Designing a minibinder against a RimJ/RimL acetyltransferase

A tryptophan, set in a strand among other aromatic residues, is the most distinctive feature of this site on a RimJ/RimL-family protein N-acetyltransferase from Actinomycetes. Helices and loops add both greasy and charged side chains.

Target: MSIHLTTSRLTLRRLTADDLGNLVELNSDPEVMRYFTGGEPMPSEQVRDVVLPTMLAYYERGDDFGFWAATDSTTSAFLGWFHFRPGAISREGIELGYRFSRRTWGKGYATEGSRALIAKGFTEAGVQRVFAETMAANTASRRVMEKAGLRHVATGEQGKVRYALTRAEWQATVAPG

Starting binder, 69 residues: DFEKIEKLLKPVLKNPNLKNLVKFVKYAKKYGPVEDFMEMFYDKFKKEDPDIAEKVLKFLKKFRELFSQ

Folding the sequences together gives this model.
Amino acid sequence: MSIHLTTSRLTLRRLTADDLGNLVELNSDPEVMRYFTGGEPMPSEQVRDVVLPTMLAYYERGDDFGFWAATDSTTSAFLGWFHFRPGAISREGIELGYRFSRRTWGKGYATEGSRALIAKGFTEAGVQRVFAETMAANTASRRVMEKAGLRHVATGEQGKVRYALTRAEWQATVAPG
Amino acid sequence: DFEKIEKLLKPVLKNPNLKNLVKFVKYAKKYGPVEDFMEMFYDKFKKEDPDIAEKVLKFLKKFRELFSQ
């Protein structure tokens, strides 16, 4: 098992081919997919042939950035995943994202893991800026971004909003003096 | 093979259905993360053919939505 980081409740590890079932189940829940596909389950062939291979290929770059399975540190149960990886245009910084199974919602897992990823990125990986995007209507995801320290910086196309946090801003909150 | 990856990209830009996407990803993943090649093609075409570069960027952003929240 290749551990990326741990928190009080989470172990973030590399995904493996054995996670295919976890990803298929996660991406089949209409409520999980609401703001991405309008609720349509992702076809299992797409998960097998596009999604999982894309996630696994990131590990060719080392261990700083990529996709991480979020598991319960006590039970090893798969809860969801995070990504922490360069934006589509490199100067945008590092993009934070997450997708969690519905049974885990409302327990602060996405916030907990996001805060840990951000701290590790700024202190260990030379990250200068973190951003995240979601649909404006996805208020739960926006709340996670706010609790993780990101601030709304732009309203984009097609109802999307962007949140961001610079290293300097983050350091000001964690270095009281 | 860079030229073959580019050849598989053009059908995806015209019609980003699952069949075309699977073909592209299966081949490209042998050489690294798919998104690196999309960024590389964006950079290549940005000076040479801005219209194609814009299509590559739009596709890359749509591809990344598979991993949205």

All structures and rankings here are computed, and no experiment has tested them. Each trial makes changes to the incumbent, the best binder so far, and is compared with it.

1. Q: What happens on changing leucine 60 to phenylalanine, arginine 64 to proline, glutamate 65 to aspartate and glutamine 69 to asparagine? A: The design ranks far worse, with no reliable placement on the target. In the incumbent, Arg64 forms a salt bridge with the target's Glu95, and Gln69 hydrogen-bonds to the backbone of the target's Glu133. Proline may disrupt the binder's last helix, and asparagine may fall short, but neither is tested alone.

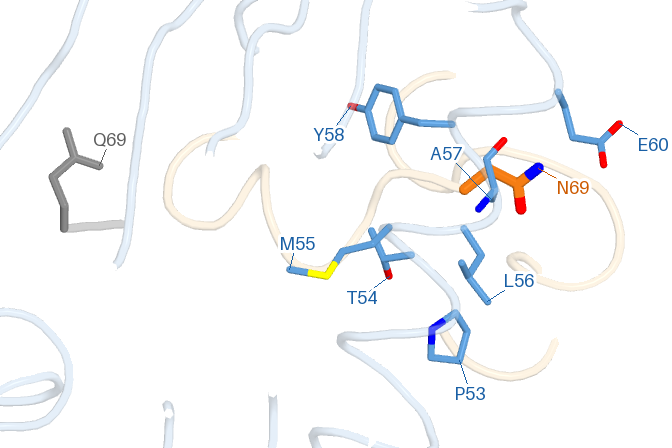
Glutamine 69 to asparagine, overlaid on the earlier pose with target residues Pro53 to Tyr58 and Glu60; old side chains are gray, new ones orange and target residues blue. Only one of the repeated predictions is pictured each time, with dashes for its possible hydrogen bonds; the description keeps to bonds found in a majority of the models.

2. Q: How about leucine 21 to lysine, proline 33 to phenylalanine, arginine 64 to valine and leucine 66 to tyrosine? A: The modelled interaction gets much weaker. Tyr66 trades the target's Phe36 for Met42, Gln46, Val50 and Val51. However, Lys21 only grazes the target's Val50, and Val64 cannot make arginine's polar bonds. The new contacts apparently fail to repay these losses.

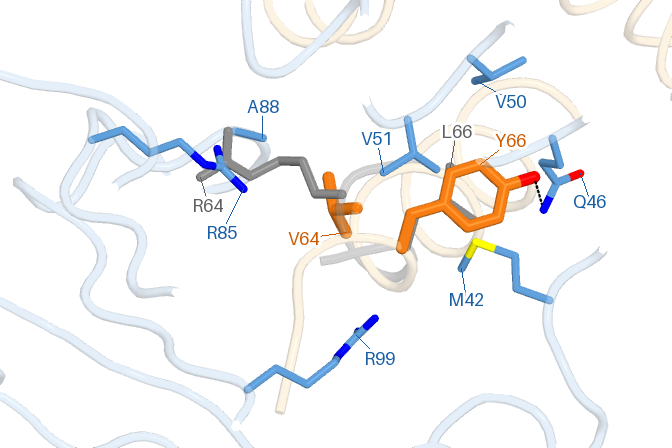
Leucine 66 to tyrosine and arginine 64 to valine, with the target's Met42, Gln46, Val50 and Ala88.

3. Q: What follows from proline 33 to glutamine, phenylalanine 63 to tryptophan and glutamate 65 to aspartate? A: This variant ranks worse. All three positions keep their partners, and Gln33 adds a hydrogen bond to the backbone of the target's Ala57. The cost may lie elsewhere: the binder's Phe67 leaves the target's Trp81, and Glu39 loses its bond to the target's Ser90.

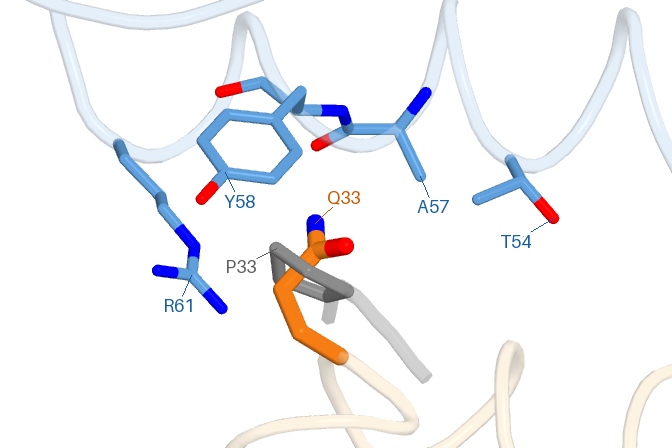
Proline 33 to glutamine, with the target's Thr54, Ala57, Tyr58 and Arg61.

4. Q: What of lysine 61 to isoleucine and arginine 64 to histidine? A: The ranking stays about level, and the incumbent remains. Arg64 sits uncomfortably near the target's Arg85, also positive, whereas His64 hydrogen-bonds to both that residue and Glu95. Position 61 hardly meets the target in either form. Losses at the binder's Glu39, Glu65 and Leu66 may offset any gain.

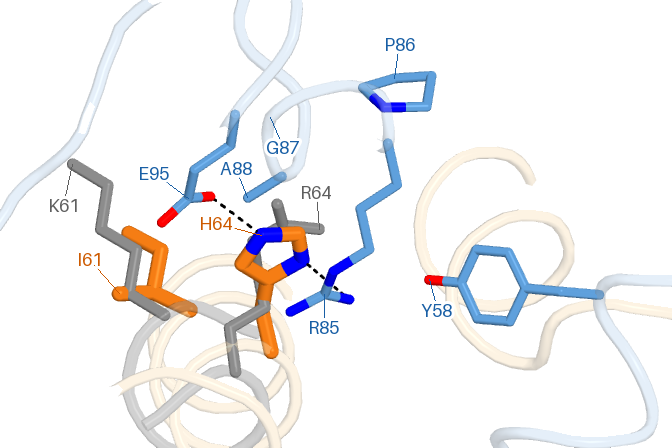
Arginine 64 to histidine and lysine 61 to isoleucine, with the target's Arg85, Ala88 and Glu95.

5. Q: How does the binder fare with leucine 18 to alanine and glutamate 35 to glycine? A: The modelled interaction gets weaker. Leu18 rests against the target's Gln46, while Glu35 pairs with the target's Arg85 and hydrogen-bonds to its Tyr58. Neither small replacement keeps a lasting contact, and glycine may also loosen the binder's third helix.

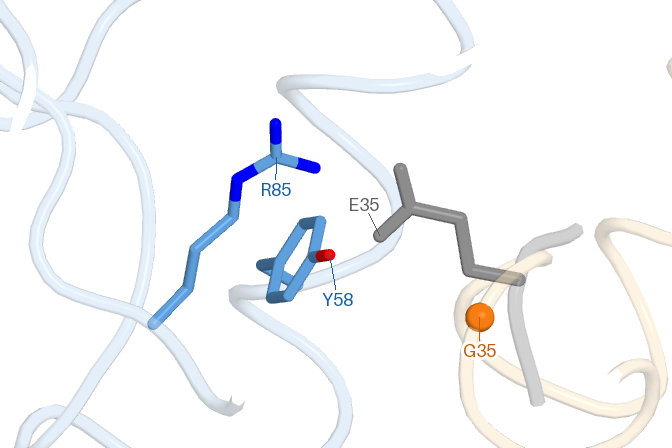
Glutamate 35 to glycine, with the target's Tyr58 and Arg85.

6. Q: Suppose we change arginine 64 to tyrosine, phenylalanine 67 to tryptophan and glutamine 69 to arginine? A: The result ranks far worse and has no trustworthy pose. The incumbent's Phe67 nestles among the target's Val51, Thr54, Met55, Phe67 and Trp81. A larger ring might overfill this largely hydrophobic pocket, though either accompanying change could be responsible.

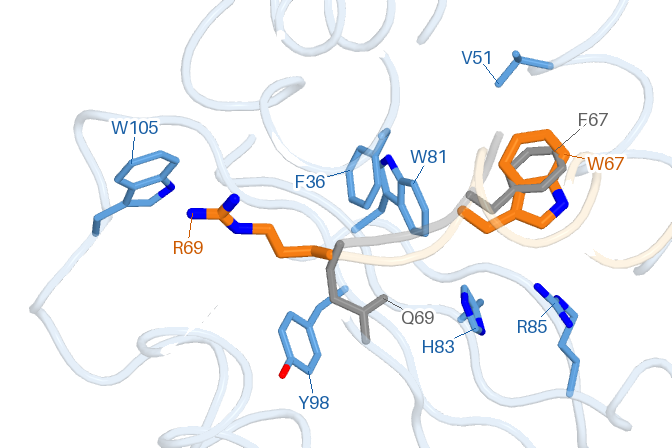
Phenylalanine 67 to tryptophan and glutamine 69 to arginine, with the target's Val51, Trp81, His83 and Tyr98.

7. Q: What comes of arginine 64 to glutamine, glutamate 65 to lysine and leucine 66 to alanine? A: The modelled interaction weakens greatly. Lys65 gains salt bridges to the target's Glu95 and Glu133, but faces the like charge of its Lys160, formerly a partner. Gln64 retains only the target's Ala88, and Ala66 merely brushes its Phe36. New salt bridges do not guarantee a better design.

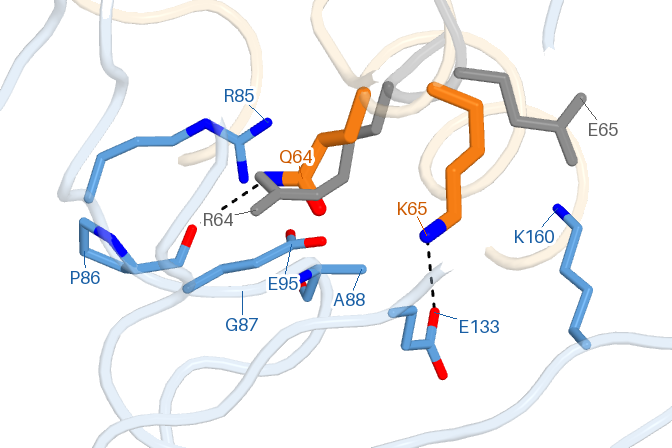
Arginine 64 to glutamine and glutamate 65 to lysine, with the target's Ala88, Glu95, Glu133 and Lys160.

8. Q: And lysine 61 to arginine, phenylalanine 67 to methionine and glutamine 69 to tyrosine? A: These rank far worse. Arg61 finds a salt bridge with the target's Glu92, but Met67 keeps only the target's Val51 and Thr54 from the pocket. Tyr69 moves to the target's Phe36 and Arg99, giving up the bonds to Glu133, Thr134 and Asn138. The binder's end seems to have been unseated.

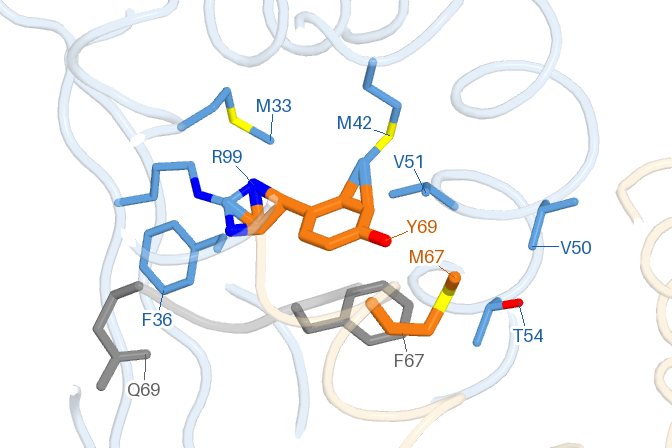
Glutamine 69 to tyrosine and phenylalanine 67 to methionine, the old binder overlaid on the new pose, with the target's Phe36, Val51, Thr54 and Arg99.

9. Q: What happens with asparagine 15 to lysine, phenylalanine 37 to aspartate, arginine 64 to histidine and glutamate 65 to glycine? A: The design ranks far better and becomes the incumbent, with all four changes carried forward. His64 again bonds to the target's Arg85 and Glu95, while Gly65 gives up the salt bridge to the target's Lys160. Positions 15 and 37 make no lasting target contact. Since histidine brought no net gain in trial 4, its companions probably matter, in ways the contacts do not explain.

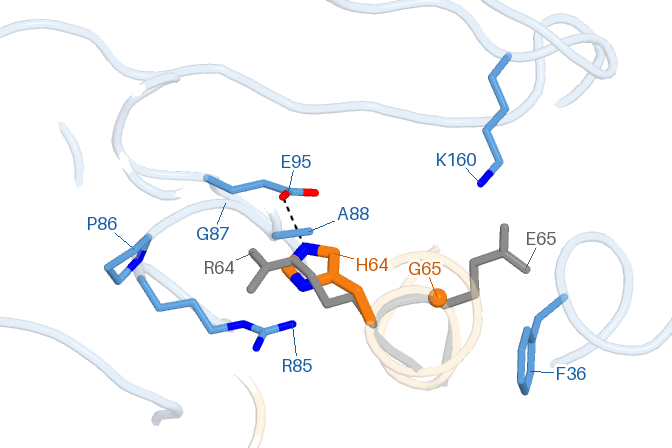
Arginine 64 to histidine and glutamate 65 to glycine, with the target's Phe36, Arg85, Glu95 and Lys160.

10. Q: What about phenylalanine 2 to methionine, leucine 21 to isoleucine and valine 22 to alanine? A: The modelled interaction gets stronger, and all three changes are kept. Ile21 preserves the hydrophobic contact with the target's Val50, Ala22 still meets the target's Asp49, and Met2 stays clear of the interface. The binder's Glu35 regains a bond to the target's Tyr58, lost in trial 9, while Val25 loses the target's Val50. A subtle shift in fit may be responsible.

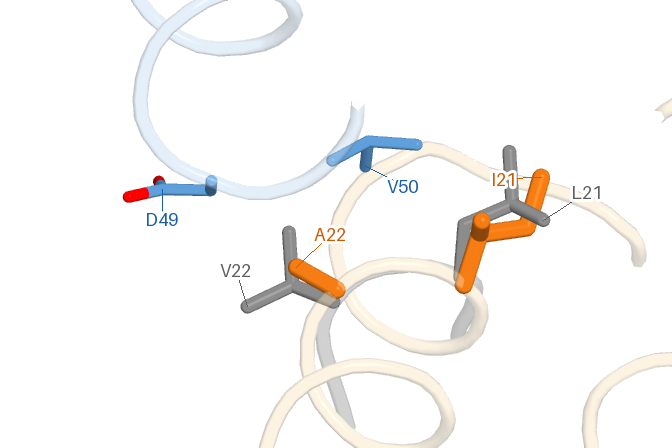
Valine 22 to alanine and leucine 21 to isoleucine, with the target's Asp49 and Val50.

11. Q: What is the effect of lysine 29 to valine and glycine 65 to tryptophan? A: The pair ranks far worse. Both add contacts, Val29 with the target's Ala57 and Tyr58, and Trp65 with its Phe36 and Lys160. Yet the binder's Pro33 and Asp36 lose the target's Arg61, and Glu39 loses the backbone of its Ser90. The new packing may push the binder out of position.

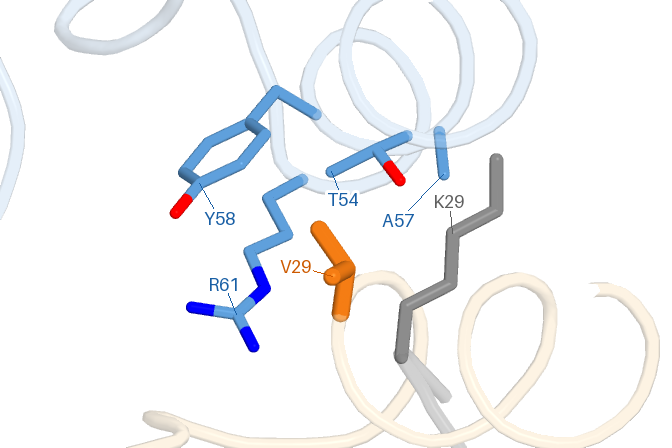
Lysine 29 to valine, the old binder overlaid on the new pose, with the target's Thr54, Ala57, Tyr58 and Arg61.

12. Q: How do leucine 18 to lysine, phenylalanine 63 to asparagine, leucine 66 to phenylalanine and glutamine 69 to asparagine fare? A: They rank far worse, and the binder's position becomes uncertain. The incumbent's Phe63 covers the target's Val50 and Thr54, a job for which small, polar asparagine seems poorly suited. With three other contacting residues altered, the cause remains open.

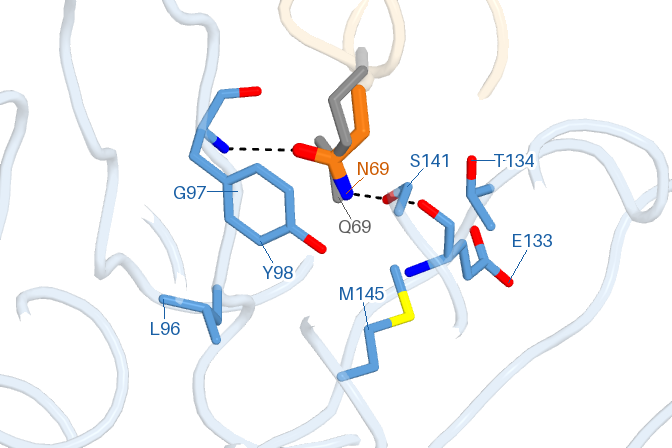
Glutamine 69 to asparagine, with the target's Gly97, Tyr98, Glu133 and Thr134.

13. Q: What results from glutamate 35 to lysine, serine 68 to aspartate and glutamine 69 to arginine? A: The ranking is far worse, again without a dependable pose. Lys35 would put a positive charge where glutamate pairs with the target's Arg85. The other changes could disturb the tail, where Ser68 bonds through its backbone to the target's Arg99 and Gln69 lies against its Gly97 and Tyr98.

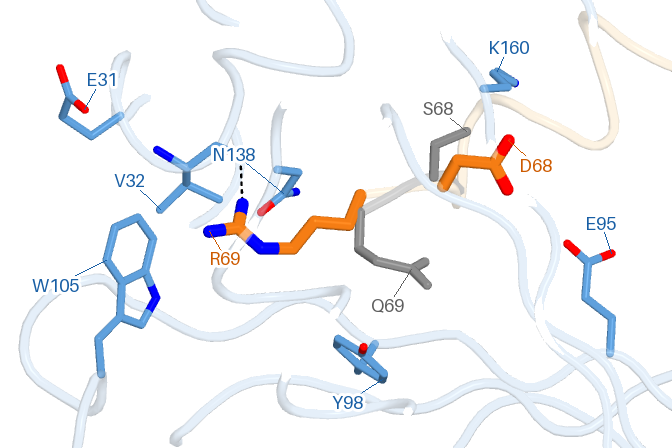
Glutamine 69 to arginine and serine 68 to aspartate, with the target's Glu95, Tyr98, Asn138 and Lys160.

14. Q: What about lysine 29 to serine and phenylalanine 45 to tyrosine? A: This design ranks better and takes over as incumbent. Ser29 settles against the target's Pro53, which lysine only skimmed, and the binder's Val25 returns to the target's Val50. A small side chain may let this helix sit closer, although Tyr45 could contribute from outside the interface.

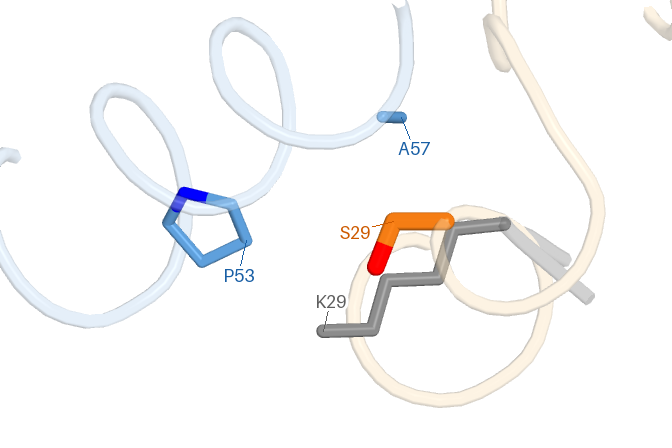
Lysine 29 to serine, with the target's Pro53 and Ala57.

15. Q: What follows from leucine 18 to lysine, proline 33 to histidine, glutamate 39 to leucine and leucine 57 to glycine? A: The modelled interaction becomes much weaker. Leu39 touches the target's Arg91 but cannot make glutamate's hydrogen bonds to Ser90. Lys18 loses most of leucine's packing, and Gly57 makes no lasting contact and may destabilize its helix. His33 gains a bond to the target's Arg61, apparently too little to compensate.

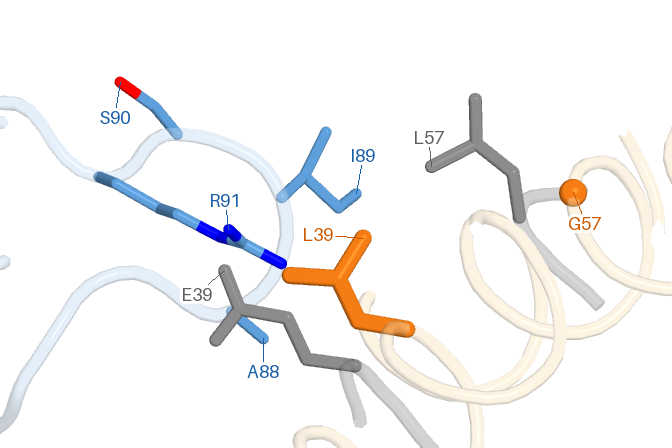
Glutamate 39 to leucine and leucine 57 to glycine, with the target's Ala88, Ile89, Ser90 and Arg91.

16. Q: How does the binder respond to alanine 22 to threonine, serine 29 to lysine and proline 33 to isoleucine? A: It ranks far worse. Thr22 meets the target's Asp49, Lys29 reaches its Pro53 and Leu56, and the binder's Asp37 pairs with its Arg61. Ile33, however, loses proline's packing against the target's Tyr58 and Arg61. Proline's rigid ring may shape this binder loop, though reversing the earlier change at 29 could also cost something.

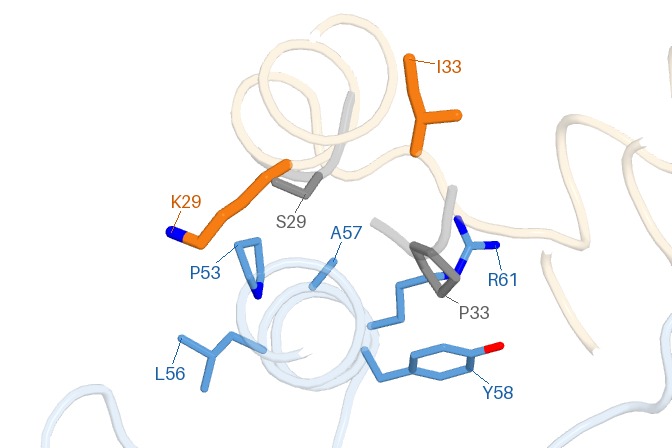
Serine 29 to lysine and proline 33 to isoleucine, with the target's Pro53, Leu56, Tyr58 and Arg61.

The best design is that of trial 14, which also carries the changes from trials 9 and 10. It ranks far better than the start, and its interface is predicted with confidence.

Final binder: DMEKIEKLLKPVLKKPNLKNIAKFVKYASKYGPVEDDMEMFYDKYKKEDPDIAEKVLKFLKKFHGLFSQ

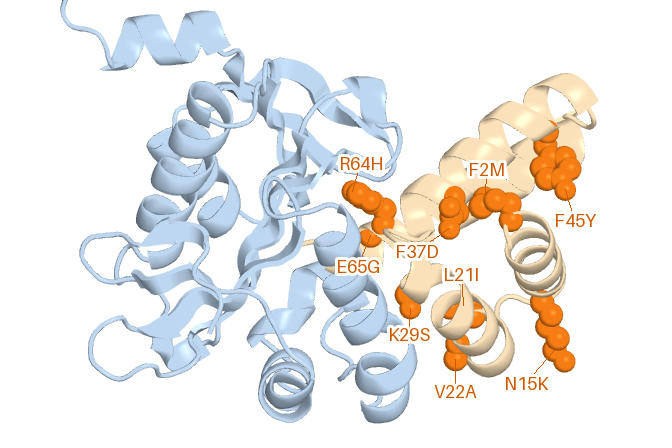
The final complex, with the target pale blue, the binder pale orange and side chains that differ from the start as orange spheres.

What does this target want? Every trial combines changes, so preferences at single positions are inferences. The predictions favor a binder anchored by its last helix and tail: Phe67 in the pocket by the target's Trp81, Phe63 over its Val50 and Thr54, Leu66 on its Phe36, and Gln69 bonding to its Glu133 and Thr134. Every variant replacing one of these ranks lower. Nearby, they favor His64, able to bond with the target's oppositely charged Arg85 and Glu95, together with a tiny Gly65.

Elsewhere, they favor acidic side chains at binder positions 35 and 39, facing the target's Arg85 and Ser90, and Pro33 against its Tyr58 and Arg61. The binder's second helix does best with hydrophobic Leu18, Ile21 and Val25 along the target's helix around Val50, and small residues at 22 and 29. The predictions argue against lysine at binder positions 18, 21 and 35, resizing the anchors, and adding contacts at the expense of established ones.